Minibinder recognition of a helix, loop and tail surface on the flavoprotein WrbA

The surface considered here poses a problem of mixed chemistry. One helix offers a shallow, largely nonpolar strip built from alanine, leucine, methionine and glycine, which has few large features to grip. Charged side chains lie around it, and a nearby loop and the chain's C-terminal tail add exposed backbone and further nonpolar side chains. A binder must cover the greasy strip, satisfy the polar groups at its border and avoid placing like charges together. The target is flavoprotein WrbA from bacteria, an FMN-binding quinone oxidoreductase, and the binder is a helical minibinder of 71 residues. Every structure and every verdict on binding below was computed; none was measured in an experiment.

Target sequence, WrbA: MKRLLIVYHTQSGHTGQLADAVKAGADTADGVTVRCLKAFDAGVDDLAQCDALLLGTPENFGYMSGALKDFFDRTYYPLEGQLTGLPFALFISAGNDGTNAVREIRRIATGYGWREVSEPHIARGDVQPADIEACHALGAAMAEGLAMGIF

Starting binder sequence: VSELSPRERELRRRERELRDEAQEKFREIMAKLGEINPPEFQEQIRELFREFRERLEEIRAFGAEEEEEEQ

Co-folded model of the target and the binder:
């Protein structure tokens, strides 16, 4: 059974709305187990057992959330060299940008050897219906792609 | 260390190439998210997955025939 892991942090609720949409989309796929955890609740075992990864964070002060960084800090060295090729994609909430959070996450993902399989979705400002639709489609496509063996 | 025959290496190469092609098409379709209507997007994703599975099964069937001949 293939496992899709969604790890996210939310403070104001914006990223949480995106994560809910991603999970709802992923849940439409058959043959995939979807697990959605807040970053502080996710750990080495969750990451080690997944076959694909979706990461979500607000851009706070031009960076990823401290909670998502903490997840990386706790999981990198225990799993170093074991996650090469893991497919991932990002969803970001931001005020008016979000691109620096993406850049910083990509630097860390390179260290794990992960493979980015979709451009990030960045919701700027208040979460709009189009952001929900995009995140739902992202979750569905990732889960279906995983189930079909593209990843 | 297990060594693959030339045919086994060719099958793995074909599967890797198929997956790379499918992942590139996946990325291209995902770049259209929000640009085309949702039913059209969904159909493009489903067609990609259907084609991928068909081609993967063709590769697997070829490999199974080779194993039978070697016996």

On the target, the site comprises the loop Arg115 to Glu119, helix residues between Glu133 and Met148, and the tail Gly149 to Phe151. In the starting model, binder Phe26 lay against target Val117, Ala141, Met142 and Phe151, while binder Met30 and Leu33 covered the strip around Ala134, Ala137, Leu138 and Ala141. From the second binder helix, Phe49 and Phe52 reached the end of the target helix and the tail. Binder Arg19 and Gln23 made hydrogen bonds to the tail backbone, and Gln23 also bonded to target Arg115. Binder Arg27, however, sat close to Arg115, a like charge. In each trial, mutations were made in the best design so far, called the parent.

Trial 1 combined Ile45 to Val with Arg53 to His, both on the second binder helix, and predicted binding was reduced. The parent was kept. Ile45 had only grazed target Ala141 and Glu144, whereas Val45 rested more firmly on Ala141. Arg53 had made a hydrogen bond to the backbone of target Met148 as well as lying against it; His53 kept only the latter contact. Binder Pro38 gained contact with Glu133. The lost hydrogen bond may have contributed, but the two mutations were not separated.

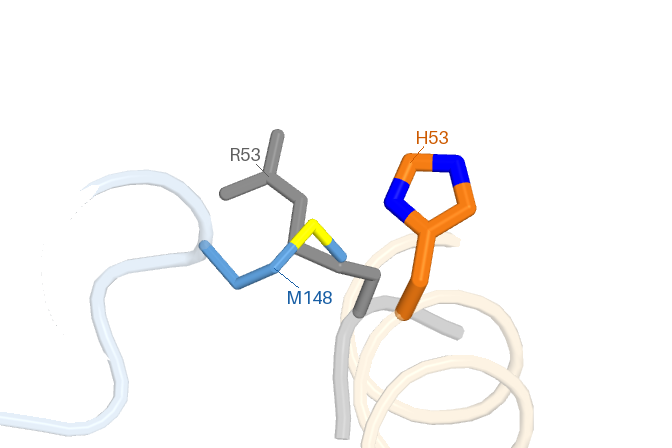
Close-up of Arg53 to His, with the old side chain in gray, the new one in orange and target Met148 in blue. The close-ups each come from a single predicted structure, whose polar contacts are dashed; some don't hold up in repeat predictions, and the text doesn't count them.

Trial 2 paired Ala22 to Gly with Arg27 to Phe on the first binder helix. Predicted affinity increased, and the double mutant became the parent. Ala22 had rested on target Ile150, and Gly22 touched it only lightly. At position 27, the positive charge near target Arg115 was replaced by an aromatic ring lying against Glu116, Val117, Ser118 and Glu119. Removal of the like charge probably helped, although the pairing leaves the share of each mutation unknown.

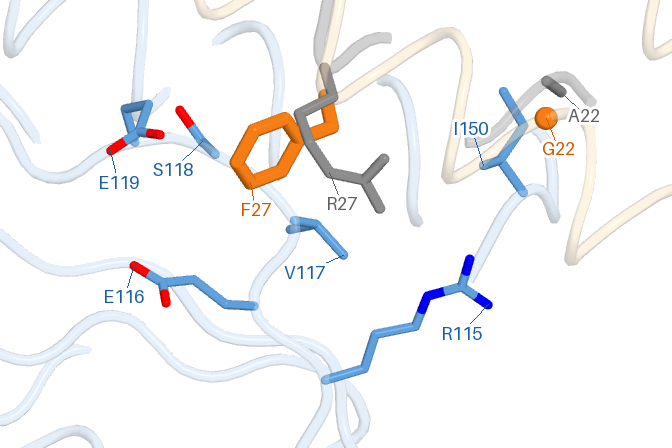
Close-up of Arg27 to Phe and Ala22 to Gly, with target Arg115, Glu116, Val117, Ser118, Glu119 and Ile150.

Trial 3 tested a single mutation, Pro38 to Met, near the start of the second binder helix. The predicted effect was positive, and Met38 was carried into the new parent. Pro38 had no lasting contact with the target, while Met38 lay against Glu133 and Ala137. The longer nonpolar side chain probably covered surface that proline had left open, extending the binder's reach along the target helix.

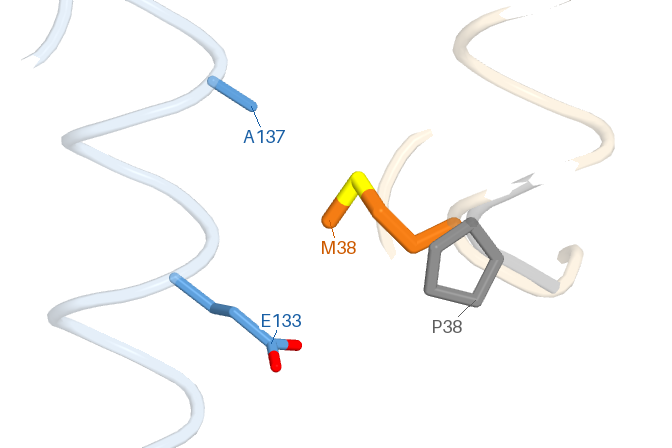
Close-up of Pro38 to Met, with target Glu133 and Ala137.

Trial 4 brought together Glu35 to Lys, in the loop between the binder helices, and Glu57 to Asp, farther along the second helix. Predicted binding was essentially unchanged, and the parent was retained. Neither glutamate had a lasting target contact. Lys35 came just within reach of target Glu119, an opposite charge, while Asp57 remained free of the target. The new contact was probably too slight to matter.

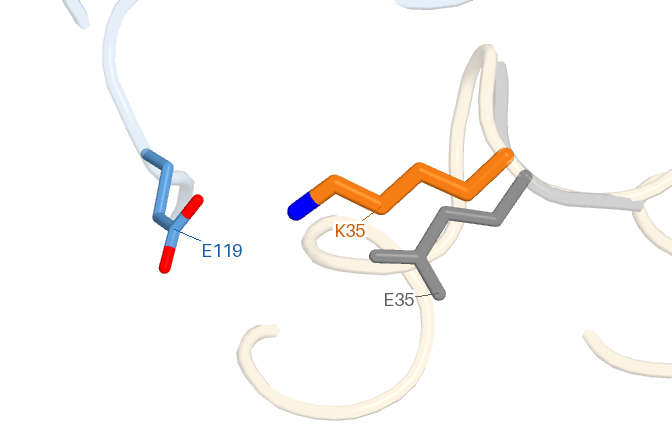
Close-up of Glu35 to Lys, with target Glu119.

Trial 5 joined Phe26 to Ala with Leu33 to Ile, and predicted affinity decreased sharply. The parent stood. Phe26 had covered target Val117, Ala141, Met142 and Phe151, but Ala26 held only Phe151. Ile33 kept the contacts of Leu33 with Ala134 and Ala137 and added Leu138. Nearby, binder Met30 exchanged Leu138 for Met142, and binder Ala31 met Glu119. The small alanine probably left much of the nonpolar surface around position 26 uncovered, though the contribution of Ile33 was not isolated.

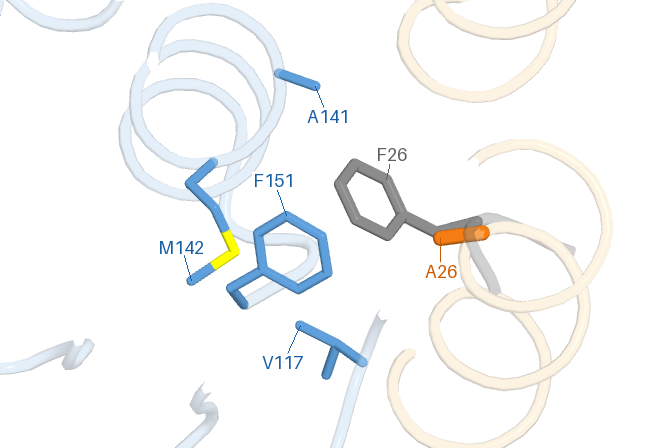
Close-up of Phe26 to Ala, with target Val117, Ala141, Met142 and Phe151.

Trial 6 coupled Glu24 to Leu on the first binder helix with Phe49 to Ile on the second. The predicted effect was strongly negative, and the variant was set aside. In the parent, Glu24 just met target Arg115, and Phe49 lay against Glu144, Gly145, Met148 and Ile150. The variant could not be placed reliably on the target, so it offered no new contacts to interpret. Loss of the aromatic ring at position 49 is a possible cause, but Leu24 may also have played a part.

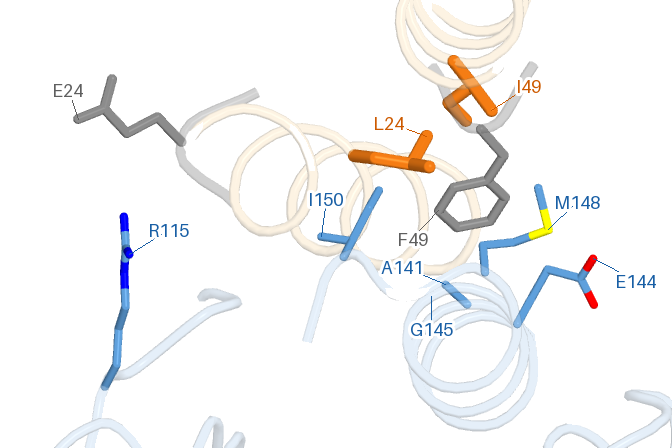
Close-up of Phe49 to Ile and Glu24 to Leu, the variant laid onto the earlier design's pose, with target Arg115, Ala141, Glu144, Gly145, Met148 and Ile150.

Trial 7 changed one residue, Gly22 to Asp, and predicted binding was greatly reduced. Gly22 therefore remained in the parent. It had only brushed target Ile150. With Asp22, the model gave no dependable arrangement of the two proteins, so the contacts themselves do not explain the result. A negative charge facing nonpolar Ile150 would be a poor match, which may be part of the reason.

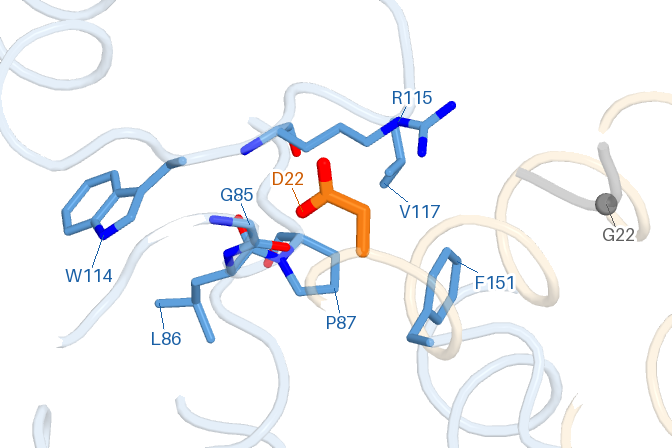
Close-up of Gly22 to Asp, the variant laid onto the earlier design's pose, with target Gly85, Leu86, Pro87, Trp114, Arg115, Val117 and Phe151.

Trial 8 introduced Arg19 to Ala and Phe26 to Arg together. Predicted affinity fell steeply, and neither mutation was kept. In the parent, Arg19 made a hydrogen bond to the backbone of target Gly149 and lay against Ile150, while Phe26 filled its place among Val117, Ala141, Met142 and Phe151. The modelled position of the variant was too uncertain to read. A charged side chain is poorly suited to the nonpolar surroundings of position 26, which probably counted against it, but the loss of Arg19 is not separable.

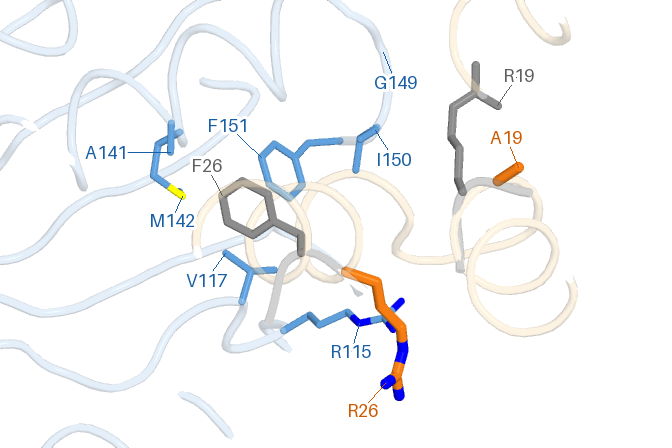
Close-up of Phe26 to Arg and Arg19 to Ala, the variant laid onto the earlier design's pose, with target Arg115, Val117, Ala141, Met142, Gly149, Ile150 and Phe151.

Trial 9 tested Phe27 to Val with Phe41 to Tyr, and predicted binding was about the same. The parent was not replaced. Val27 kept only Val117 from the loop contacts of Phe27, while Tyr41 rested more firmly on target Ala137 than Phe41 had. Binder Leu33 exchanged Ala134 for Leu138. Binder Asp20 lost its salt bridge with target Arg115 and the hydrogen bond from its own backbone to that residue. Gains and losses may have offset one another; the contacts alone do not settle it.

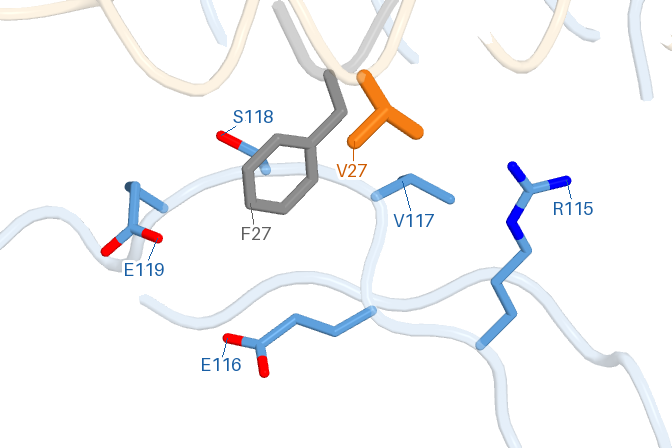
Close-up of Phe27 to Val, with target Arg115, Glu116, Val117, Ser118 and Glu119.

Trial 10 placed Met at Phe49 and Lys at Arg53, and the predicted effect was negative. The parent continued unchanged. Met49 still lay against target Glu144, Gly145, Met148 and Ile150, and Lys53 still lay against Met148. The one recorded loss was the hydrogen bond from the backbone of binder Asp20 to Arg115. These contacts explain little. Methionine lacks the flat aromatic ring of phenylalanine, which may matter here, but the change at position 53 clouds that reading.

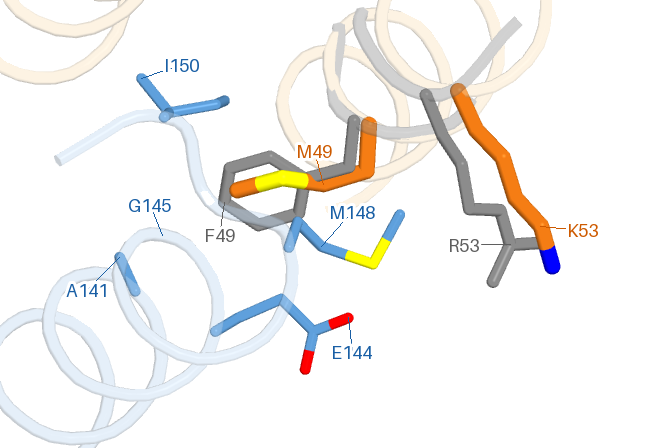
Close-up of Phe49 to Met and Arg53 to Lys, with target Ala141, Glu144, Gly145, Met148 and Ile150.

Trial 11 united Phe26 to Tyr with Phe52 to Ala. Predicted binding was much reduced, and the parent held its place. Phe52 had covered target Gly149 and Ile150, while Phe26 had occupied the nonpolar area around Ala141 and Met142. No trustworthy placement emerged for the variant, leaving its contacts unknown. Alanine offers far less nonpolar surface than phenylalanine, a likely handicap at position 52, though Tyr26 was present as well.

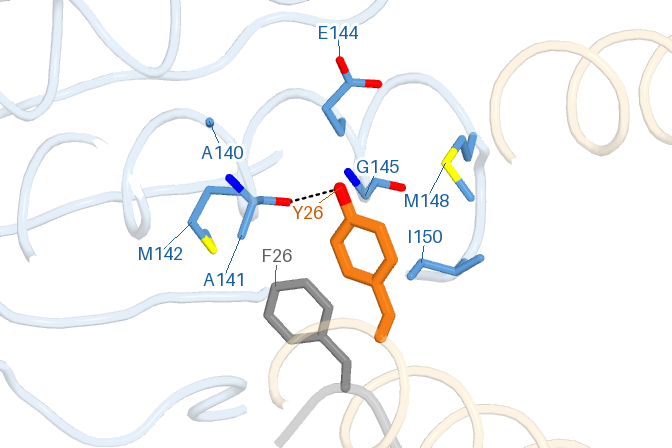
Close-up of Phe26 to Tyr, with target Ala140, Ala141, Met142, Glu144, Gly145, Met148 and Ile150.

Trial 12 combined Glu24 to Asp with Phe26 to Tyr, and predicted affinity decreased markedly. The parent was retained. Tyr26 stayed against target Val117, Ala141 and Phe151 and gained hydrogen bonds to the backbone of Ala141 and Met142, but it no longer lay against the Met142 side chain. Asp24 lost the faint contact of Glu24 with Arg115. Elsewhere, the backbone hydrogen bond of binder Asp20 to Arg115 and the contact of binder Arg53 with Met148 disappeared. The added polar group may fit this nonpolar area poorly despite its hydrogen bonds.

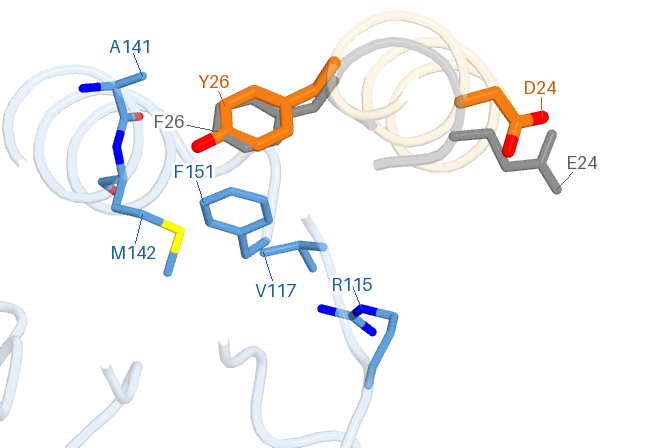
Close-up of Phe26 to Tyr and Glu24 to Asp, with target Arg115, Val117, Ala141, Met142 and Phe151.

Trial 13 enlarged two side chains on the second binder helix, Leu48 to Tyr and Phe52 to Trp, and predicted binding was reduced. The parent was kept. Tyr48 still lay against target Ile150. Trp52 held Gly149 and Ile150, added Met148 and made a hydrogen bond to the Met148 backbone. Yet binder Asp20 lost its salt bridge and backbone hydrogen bond to Arg115, and binder Gln23 left Phe151; binder Leu33 gained Leu138. The extra bulk may have disturbed the neighboring contacts, outweighing what Trp52 gained.

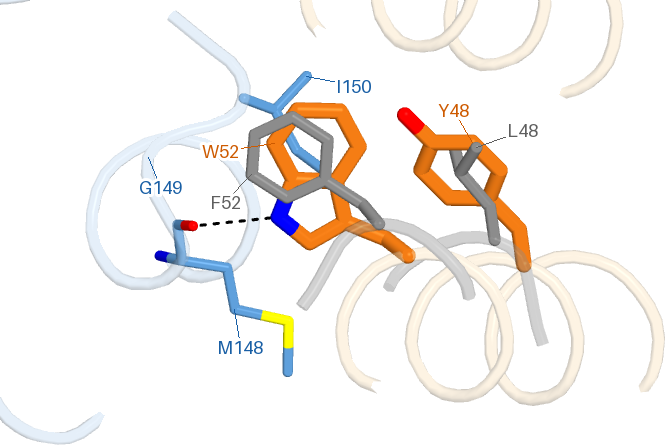
Close-up of Phe52 to Trp and Leu48 to Tyr, with target Met148, Gly149 and Ile150.

Trial 14 set Gly22 to Tyr alongside Met30 to Phe, both on the first binder helix. The predicted effect was strongly negative, and the parent remained. Tyr22, despite its size, touched target Ile150 only lightly, and Phe30 kept the contacts of Met30 with Ser118, Leu138 and Ala141. The losses lay elsewhere: binder Leu33 left Ala137, and binder Leu48 left Ile150. Added bulk may have shifted the binder slightly, but which residue was responsible cannot be told.

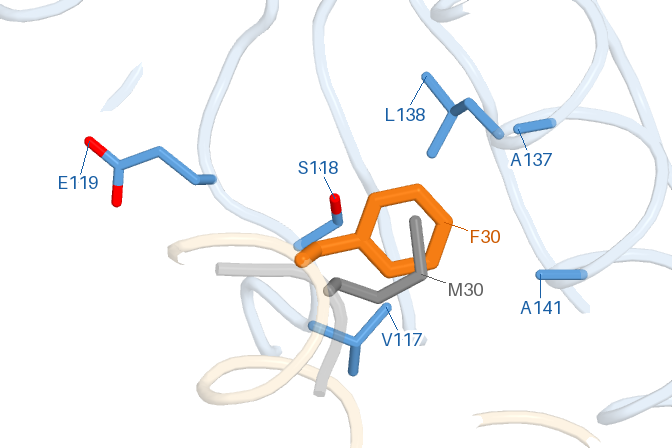
Close-up of Met30 to Phe, with target Val117, Ser118, Glu119, Ala137, Leu138 and Ala141.

Trial 15 examined Arg19 to Leu alone, and predicted affinity decreased. Arg19 stayed in the parent. Leu19 preserved the contact with target Ile150 but could not replace the hydrogen bond that Arg19 made to the backbone of Gly149. Because nothing else was mutated, the loss of this polar interaction is the most likely reason.

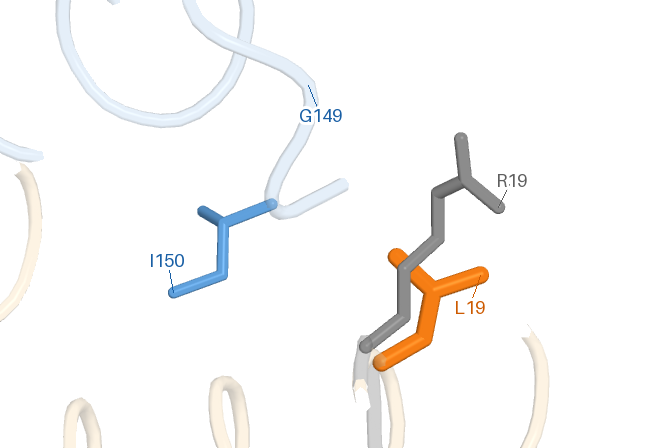
Close-up of Arg19 to Leu, with target Gly149 and Ile150.

Trial 16 replaced Glu3 with Asn near the binder's N-terminus, and predicted binding was unchanged within the resolution of the comparison. The parent was left as it was. Neither side chain had a lasting target contact, which fits the absence of a clear effect.

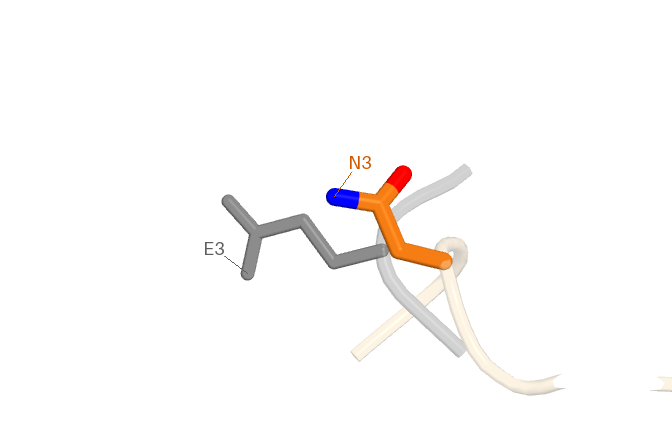
Close-up of Glu3 to Asn, with no target residue close enough to be drawn.

Trial 17 brought in Phe26 to Met and Leu33 to Ser, and predicted binding dropped severely. The parent was not displaced. Phe26 had covered target Val117, Ala141, Met142 and Phe151, and Leu33 had rested on Ala134 and Ala137. The variant had no reliable modelled position, so its contacts could not be compared. Serine is small and polar, a probable weakness against the alanines, but Met26 may have contributed equally.

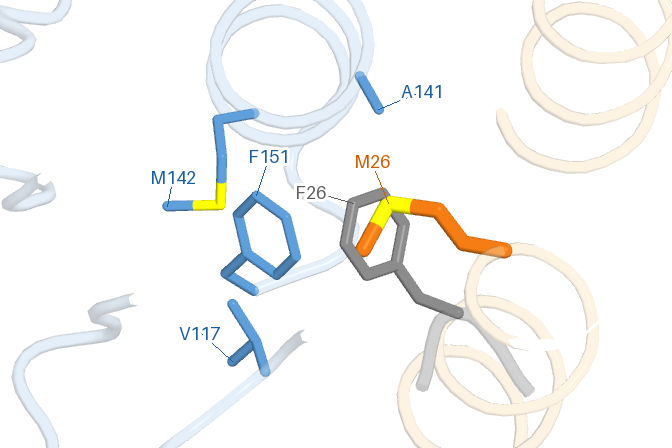
Close-up of Phe26 to Met, with target Val117, Ala141, Met142 and Phe151.

The best design overall was therefore the parent established in trial 3. It differs from the starting binder by Ala22 to Gly, Arg27 to Phe and Pro38 to Met, and its predicted affinity was far higher than that of the start.

Final binder sequence: VSELSPRERELRRRERELRDEGQEKFFEIMAKLGEINMPEFQEQIRELFREFRERLEEIRAFGAEEEEEEQ

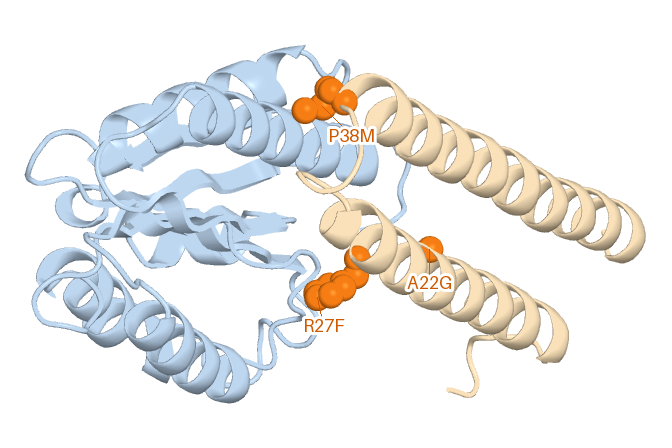
The whole final complex, with the target in pale blue, the binder in pale orange and the side chains that differ from the start as orange spheres.

Taken together, the predictions favor a binder that covers the target's helix with well-fitted nonpolar side chains and secures the tail with polar ones. Position 26 carried the center of the interface. Every replacement of Phe26, whether small, charged, polar or flexible, came with a large predicted loss, although always beside a second mutation. Phe is the favored choice there. Phe49 and Phe52 also appear to suit the end of the helix and the tail; their replacements accompanied predicted losses, again never in isolation. Met30, Leu33 and Leu48 complete the nonpolar cover, and the evidence gives no reason to enlarge Met30 or Leu48, or to make position 33 polar.

Two positions have clearer support because they were tested alone. Met38 improved predicted binding by reaching Glu133 and Ala137, so a long nonpolar side chain is favored there. Arg19 is favored for its hydrogen bond to the Gly149 backbone, which leucine could not supply. Arg53 also seems worth keeping, though its replacements were always paired. Binder Asp20 and Gln23 offer suitable polar partners for target Arg115, but neither was mutated directly.

At position 27, a nonpolar side chain facing the loop is favored over a positive charge near Arg115; Phe and Val appeared similar, with the caveat of paired mutations. Position 22 calls for a very small residue: Asp alone was strongly unfavorable, and Tyr fared badly in combination, while the benefit of Gly over Ala remains unproven. Changes at positions 3, 35 and 57, which had little or no contact with the target, offered no clear predicted gain. What the predictions advise against is charge or added polarity in the nonpolar center, bulk at position 22, and the loss of tail hydrogen bonds in exchange for nonpolar contact alone.